# Designing a minibinder for an MD-2-related lipid-recognition protein

How can a small helical protein grip a surface where isoleucines and prolines lie beside charged glutamates? Nonpolar groups gain from burial, whereas polar groups need partners to replace the water they lose. This site belongs to an MD-2-related lipid-recognition domain-containing protein from Chironomini midges.

Target sequence: MNCLKFQLVLQTFLFISCVYGSLTIDKVDVKVIQPDKGTCAVKINKGPPKSVDYDVHAFVDADDVMLRFGAFSEIEGKFNEIIESEEVSICNLANSENPLVAFVYKEMSKVGNLTAACPIKKGYYYMHGFTLYESDVPIPLPSGNFKLEVNGSFVDGDKLSPLFTSDIYFSEAKE

Starting binder, 77 residues: MDIYKEKLTPEEVEEILEELKEEFKKKFPNKESYAKELTDYFEKLKESFEKLGFPSKAYARLAYIAYLALKKEAKNA

The predicted pose of the binder on its target:
């Protein structure tokens, strides 16, 4: 790794307006659908880069939590789905062949213990400093506004019920 | 062509991308640098799609988003 090559590349890109195209987190919304099962506190940390902290208290054990991931983009004020996953066990994220799930799992794993083994024991779980670096996104994003959504469902035997929704809104530099 | 169709073959996606490139050239015949940028982006996206195995519908939808972003830039130039 050498700083001389980096400086030369920076000079060239700055003059041709190779933008500080960076992802920034604009908003995070979490809805806990079954508050008797647990709580989730969420906070956006100042940057750069902005990041998100999740603090989760599980009040009960769960056999599993099934997750469905979706990525959306905003067109004319409305978010439209780009890609989604099938439902996947939170205990099996590492083995998913869906590229959206694989990406999210990798990023989650860097910053906390919200990835779990089943059965999921009651207790405290967290993710501190979750962020999206443009260099870590596996595709070239166009400029615009995007949303990463996770829907979680509580597993109790053969019964599946909605547990939470988490939405992270982020943008790629437009200007 | 329907970019929101649930299942798209790679051939259908290529047809969509060709239509977007042609529509851009018709709308902005004097903005060749922007048309080239759109083409270059589609090539980069194709490389990423092939490498990572994203579904064809995601490829088509991201291409359309890039088309809209460049169309807005070309209008303002």
């Amino acid at each position: 790794m050498n700083c001389l090559k980096f400086q030369l590349v920076l000079q060239t890109f700055l003059f041709i307006s190779c933008v500080y195209g960076s992802l920034t987190i604009d908003k995070v919304d979490v809805k806990v659908i079954q508050p008797d099962k647990g709580t989730c506190a969420v906070k956006i940390n100042k940057g750069p880069p902005k990041s998100v902290d999740y603090d989760v208290h599980a009040f009960v054990d769960a056999d599993d939590v099934m997750l469905r991931f979706g990525a959306f983009s905003e067109i004319e004020g409305k978010f439209n789905e780009i890609i989604e996953s099938e439902e996947v066990s939170i205990c099996n994220l590492a083995n998913s062949e869906n590229p959206l799930v694989a990406f999210v799992y990798k990023e989650m794993s860097k910053v906390g213990n919200l990835t779990a083994a089943c059965p999921i024991k009651k207790g405290y779980y967290y993710m501190h400093g979750f962020t999206l670096y443009e260099s870590d996104v596996p595709i070239p994003l166009p400029s615009g506004n995007f949303k990463l959504e996770v829907n979680g469902s509580f597993v109790d035997g053969d019964k599946l019920s909605p547990l939470f929704t988490s939405d992270i809104y982020f943008s790629e530099a437009k200007e | 062509m329907d970019i929101y169709k649930e299942k798209l073959t790679p051939e259908e996606v290529e047809e969509i991308l060709e239509e977007l490139k042609e529509e851009f050239k018709k709308k902005f015949p004097n903005k060749e640098s922007y048309a080239k940028e759109l083409t270059d982006y589609f090539e980069k996206l194709k490389e990423s799609f092939e490498k990572l195995g994203f579904p064809s519908k995601a490829y088509a939808r991201l291409a359309y988003i890039a088309y809209l972003a460049l169309k807005k830039e070309a209008k303002n130039a």

Every structure here, and every gain, loss or tie in binding, is a computational estimate rather than a measurement. Each candidate is built from the best design so far and compared with it.

## 1. G53V+P55F

The G53V+P55F variant is predicted to bind far more weakly than the starting design. In the original binder loop, G53 grazes target P99 and P55 rests against target I83. The variant cannot be placed with confidence. Glycine and proline often shape turns, so replacing them may distort the loop.

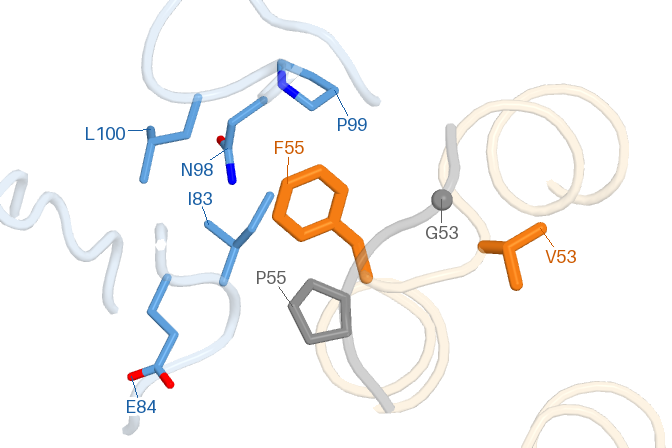
G53V+P55F near target I83 and P99, with old side chains gray, new ones orange and target residues blue. Dashes in these pictures mark polar contacts in a single prediction; the text follows the consensus of the predictions, so the two can differ.

## 2. F54Y+K57E

Per the model, binding after F54Y+K57E moves downward. Tyrosine keeps the loop phenylalanine's contacts with target I83, P99 and I139, but brings a hydroxyl into nonpolar surroundings. In helix 3, K57 brushes target I82 and E84, whereas E57 has no lasting partner. Hydroxyl burial or repulsion between acids could explain the loss.

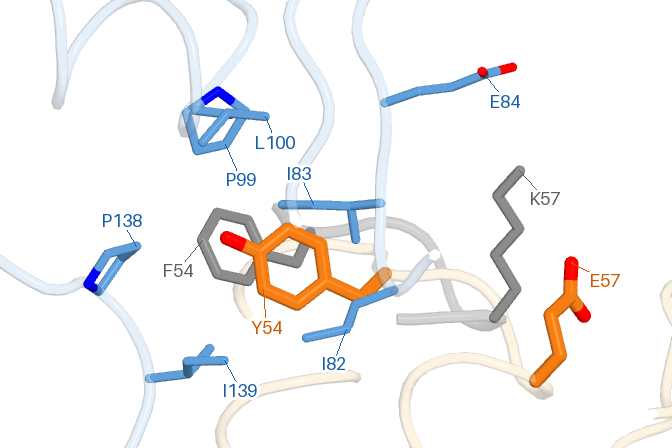
F54Y+K57E with target I82, I83, E84, P99 and I139.

## 3. Y4Q+A66Y

Y4Q+A66Y is expected to disfavor complex formation. Glutamine gives up the contact between binder loop residue Y4 and target N80. In helix 3, tyrosine meets target P142 as alanine did, so its bulk finds no new partner. Either substitution could be responsible.

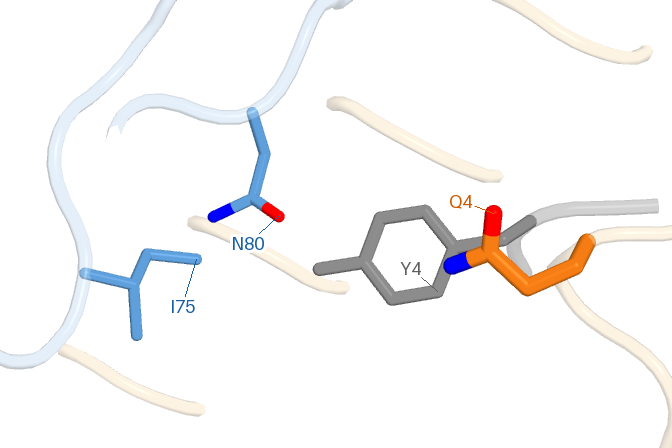
Y4Q with target I75 and N80.

## 4. I65V+A69S

The I65V+A69S variant is a stronger predicted binder than the starting design. In helix 3, valine keeps target P142 but exchanges target S73 and I82 for I75. Serine, like alanine, only skims target S143. The shorter valine may let the helix settle better, although its effect is not isolated. Both substitutions carry forward.

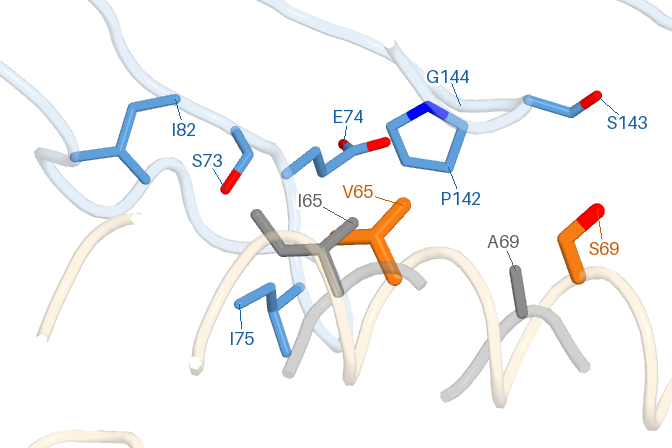
I65V+A69S with target S73, I75, I82, P142 and S143.

## 5. L62N

Modelled binding after L62N falls sharply relative to the best design so far. From helix 3, leucine reaches target I82, I139, P142 and F146, while asparagine retains only I82. This lone substitution suggests that the hydrophobic cluster needs a nonpolar side chain to fill it.

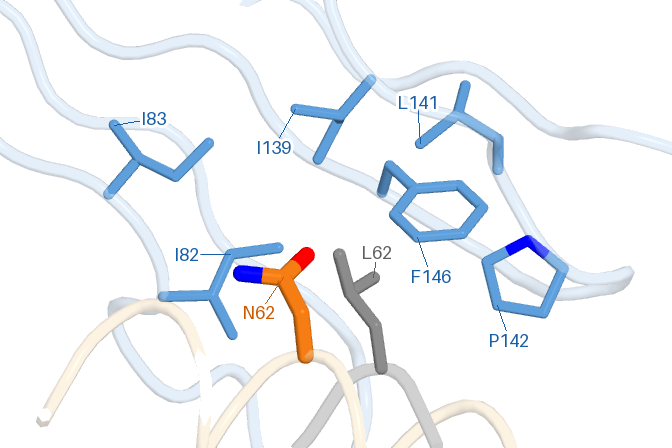
L62N with target I82, I139, P142 and F146.

## 6. Y4H+R61N

Y4H+R61N is predicted to leave complex formation about unchanged and is not kept. Binder Y4, which now touches target I75 and N80 and hydrogen-bonds to E76, becomes a histidine that only grazes N80. In helix 3, N61 retains target I75 and I82 but loses arginine's hydrogen bond to the target E81 backbone, which binder K57 now engages. The lost contacts may matter little, or opposing effects may cancel.

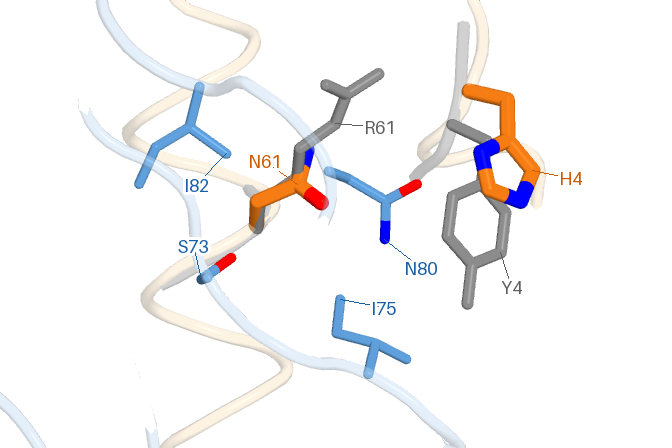
Y4H+R61N with target I75, N80 and I82, the old binder laid onto the new pose.

## 7. Y41R+L62Q

The Y41R+L62Q variant is computed to bind far more weakly than the best design so far. In helix 2, Y41 lies against target P140 and P142 and hydrogen-bonds to the P140 backbone; arginine makes no stable contact. Q62 hydrogen-bonds to target S73 but keeps only P142 from leucine's cluster. The new bond apparently cannot repay the combined losses.

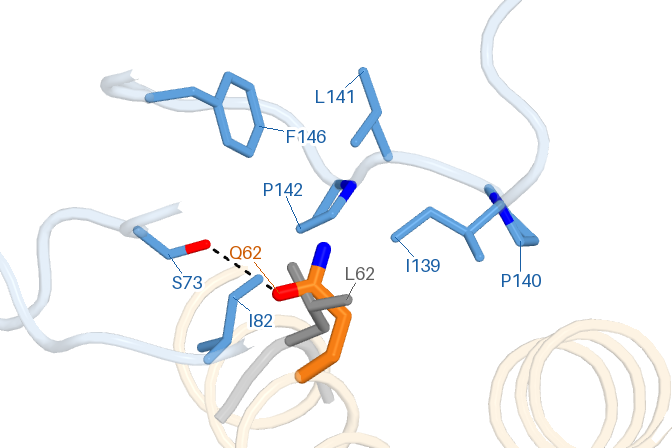
L62Q with target S73, I82, I139, P142 and F146.

## 8. R61H

Per the model, binding after R61H moves upward. Histidine keeps target I75 and I82 and adds N80. Binder K57 replaces arginine as partner to the target E81 backbone, trading away its salt bridge, and binder A58 gains target I83. A compact ring plausibly fits this strand surface better than a long, flexible chain. R61H carries forward.

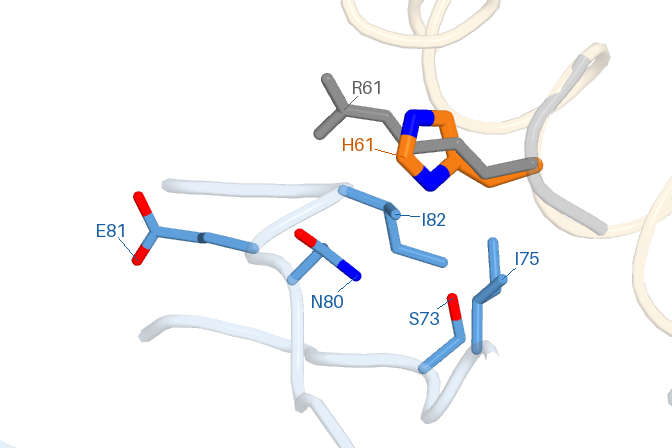
R61H with target I75, N80, E81 and I82.

## 9. K57H

K57H is expected to disfavor complex formation. Lysine's hydrogen bond to the target E81 backbone gives way to glancing contact with E81 and I82. Binder L62 also loses target I139, and binder A66 loses target P142. Histidine probably lacks the reach and charge that suit this acidic edge.

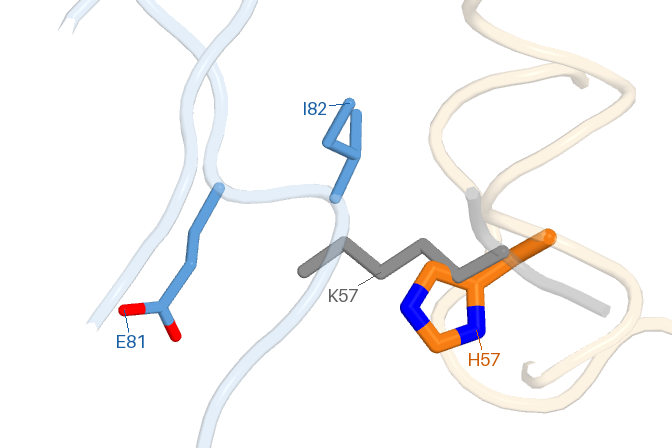
K57H with target E81 and I82.

## 10. Y64E

The Y64E variant is a far weaker predicted binder than the best design so far. The tyrosine in helix 3 covers target I75, and with glutamate the model finds no reliable placement. A carboxylate is presumably a poor cover for isoleucine and may also be repelled by target E76.

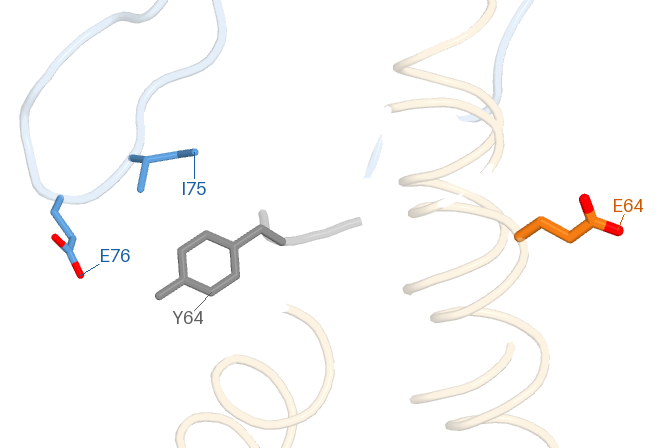
Y64E with target I75 and E76, the variant laid onto the earlier design's pose.

## 11. L8W+F49N

Computed binding after L8W+F49N rises. Neither leucine nor tryptophan at loop position 8 holds the target, and asparagine in helix 2 abandons phenylalanine's contact with target I139. Elsewhere, binder Y4 regains target I75 and E76, and binder Y41 adds target L141. The substituted residues' own contacts do not explain the gain, which may be indirect. Both carry forward.

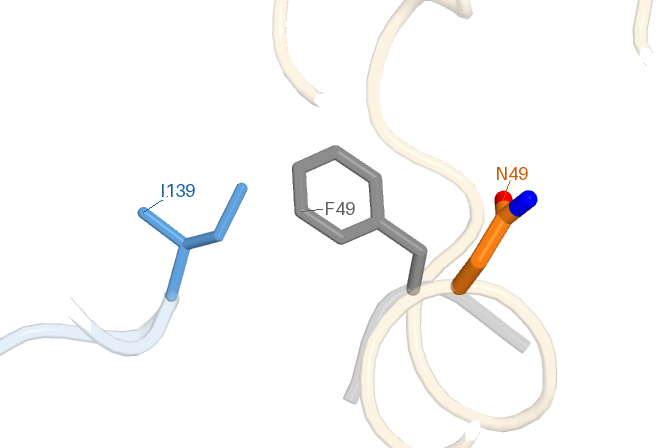
F49N with target I139.

## 12. L45A

L45A is predicted to disfavor complex formation. Leucine in helix 2 sits against target P140, whereas alanine only brushes I139 and P140. Binder Y41, S48 and Y59 also lose contacts with this target loop, suggesting that leucine's bulk helps seat its neighbors.

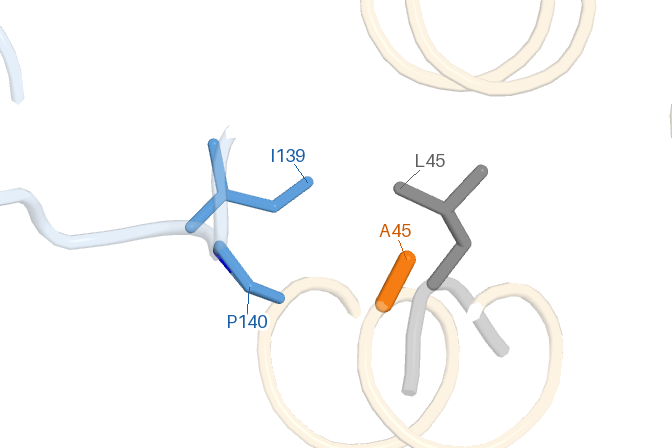
L45A with target I139 and P140.

## 13. K44M+H61R

The K44M+H61R variant is modelled as a far weaker binder than the best design so far. In helix 2, methionine loosens lysine's contact with target P140. Arginine at 61 keeps target I82 but loses I75 and N80, and the binder shifts position. This agrees with the earlier preference for histidine, though K44M may contribute.

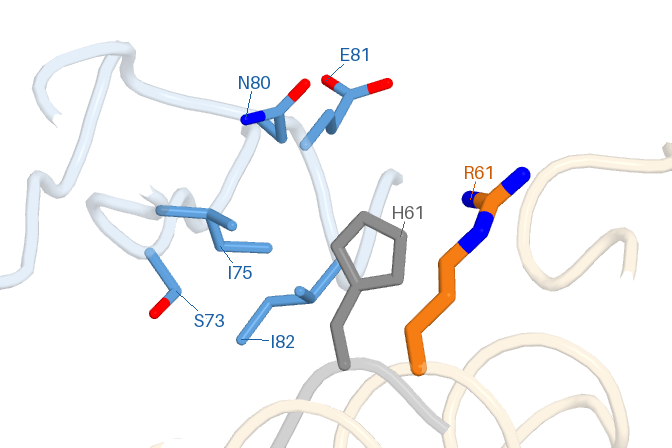
H61R with target I75, N80 and I82.

## 14. H61K+Y64W

Per the model, binding after H61K+Y64W declines. Tryptophan touches target I75 as tyrosine did. K61 retains target I82 and takes over the E81 backbone hydrogen bond from binder K57, but loses target I75 and N80. Again a long cation seems less suitable than histidine, although tryptophan could share the cost.

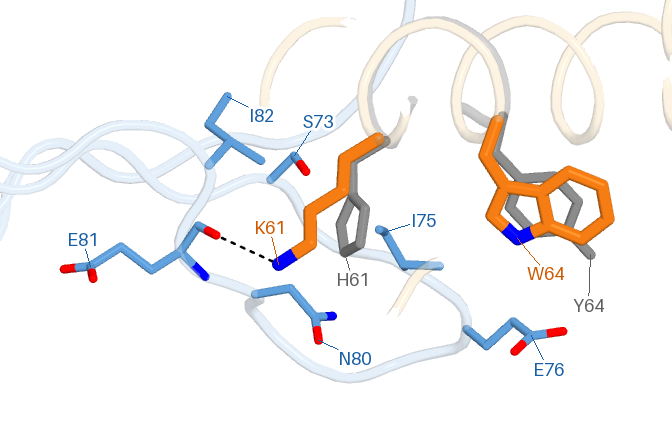
H61K+Y64W with target I75, N80, E81 and I82.

## 15. Y41V+F54L

Y41V+F54L is expected to disfavor complex formation strongly. V41 loses tyrosine's backbone hydrogen bond and all its contact with target P140, L141 and P142. L54 retains target I139 but releases I83, P99 and P138. Nonpolar character alone seems insufficient where aromatic rings spanned broad surfaces.

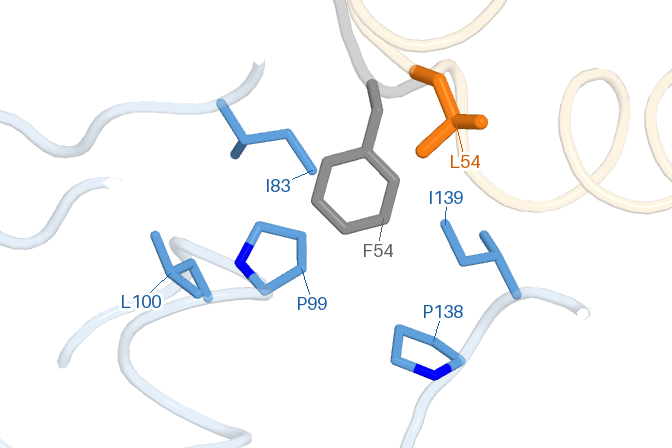
F54L with target I83, P99, P138 and I139.

## 16. K44Q+A66V

The K44Q+A66V variant is predicted to bind far more weakly than the best design so far. Glutamine makes only slight contact with target P140, where lysine lay snugly. V66 still meets target P142, but its branching may crowd the interface, and binder E37 loses its salt bridge to target K174. The substitutions' separate effects are unknown.

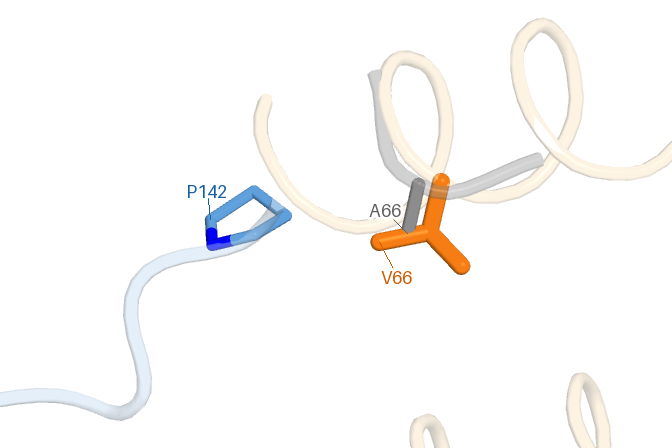
A66V with target P142.

## What this target wants from a binder

The best design overall is candidate 11, which combines L8W+F49N+R61H+I65V+A69S. It has a confidently modelled interface and is predicted to bind far better than the start.

Final sequence: MDIYKEKWTPEEVEEILEELKEEFKKKFPNKESYAKELTDYFEKLKESNEKLGFPSKAYAHLAYVAYLSLKKEAKNA

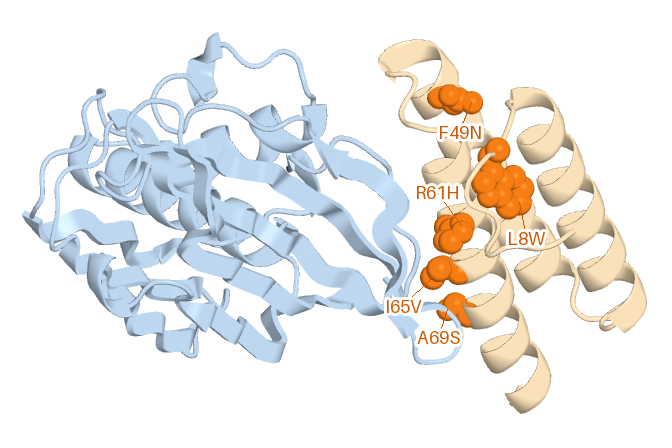
The whole final complex, with the target pale blue, the binder pale orange and side chains that differ from the start as orange spheres.

The predictions favor nonpolar coverage of the target's I75, I82 and I83 and its P138–P142 loop. Single substitutions give the clearest guidance for the binder: leucine at 62 in the hydrophobic cluster, a bulky nonpolar residue at 45, tyrosine over glutamate at 64, histidine over arginine at 61, and lysine at 57 to reach the target backbone.

Paired substitutions argue more tentatively for keeping binder Y41 and F54 as broad aromatic contacts, K44 against target P140, compact V65 and A66 against target P142, and the G53 and P55 loop residues. The predictions discourage shrinking the main nonpolar contacts, making them polar, or placing acids beside the target's glutamates.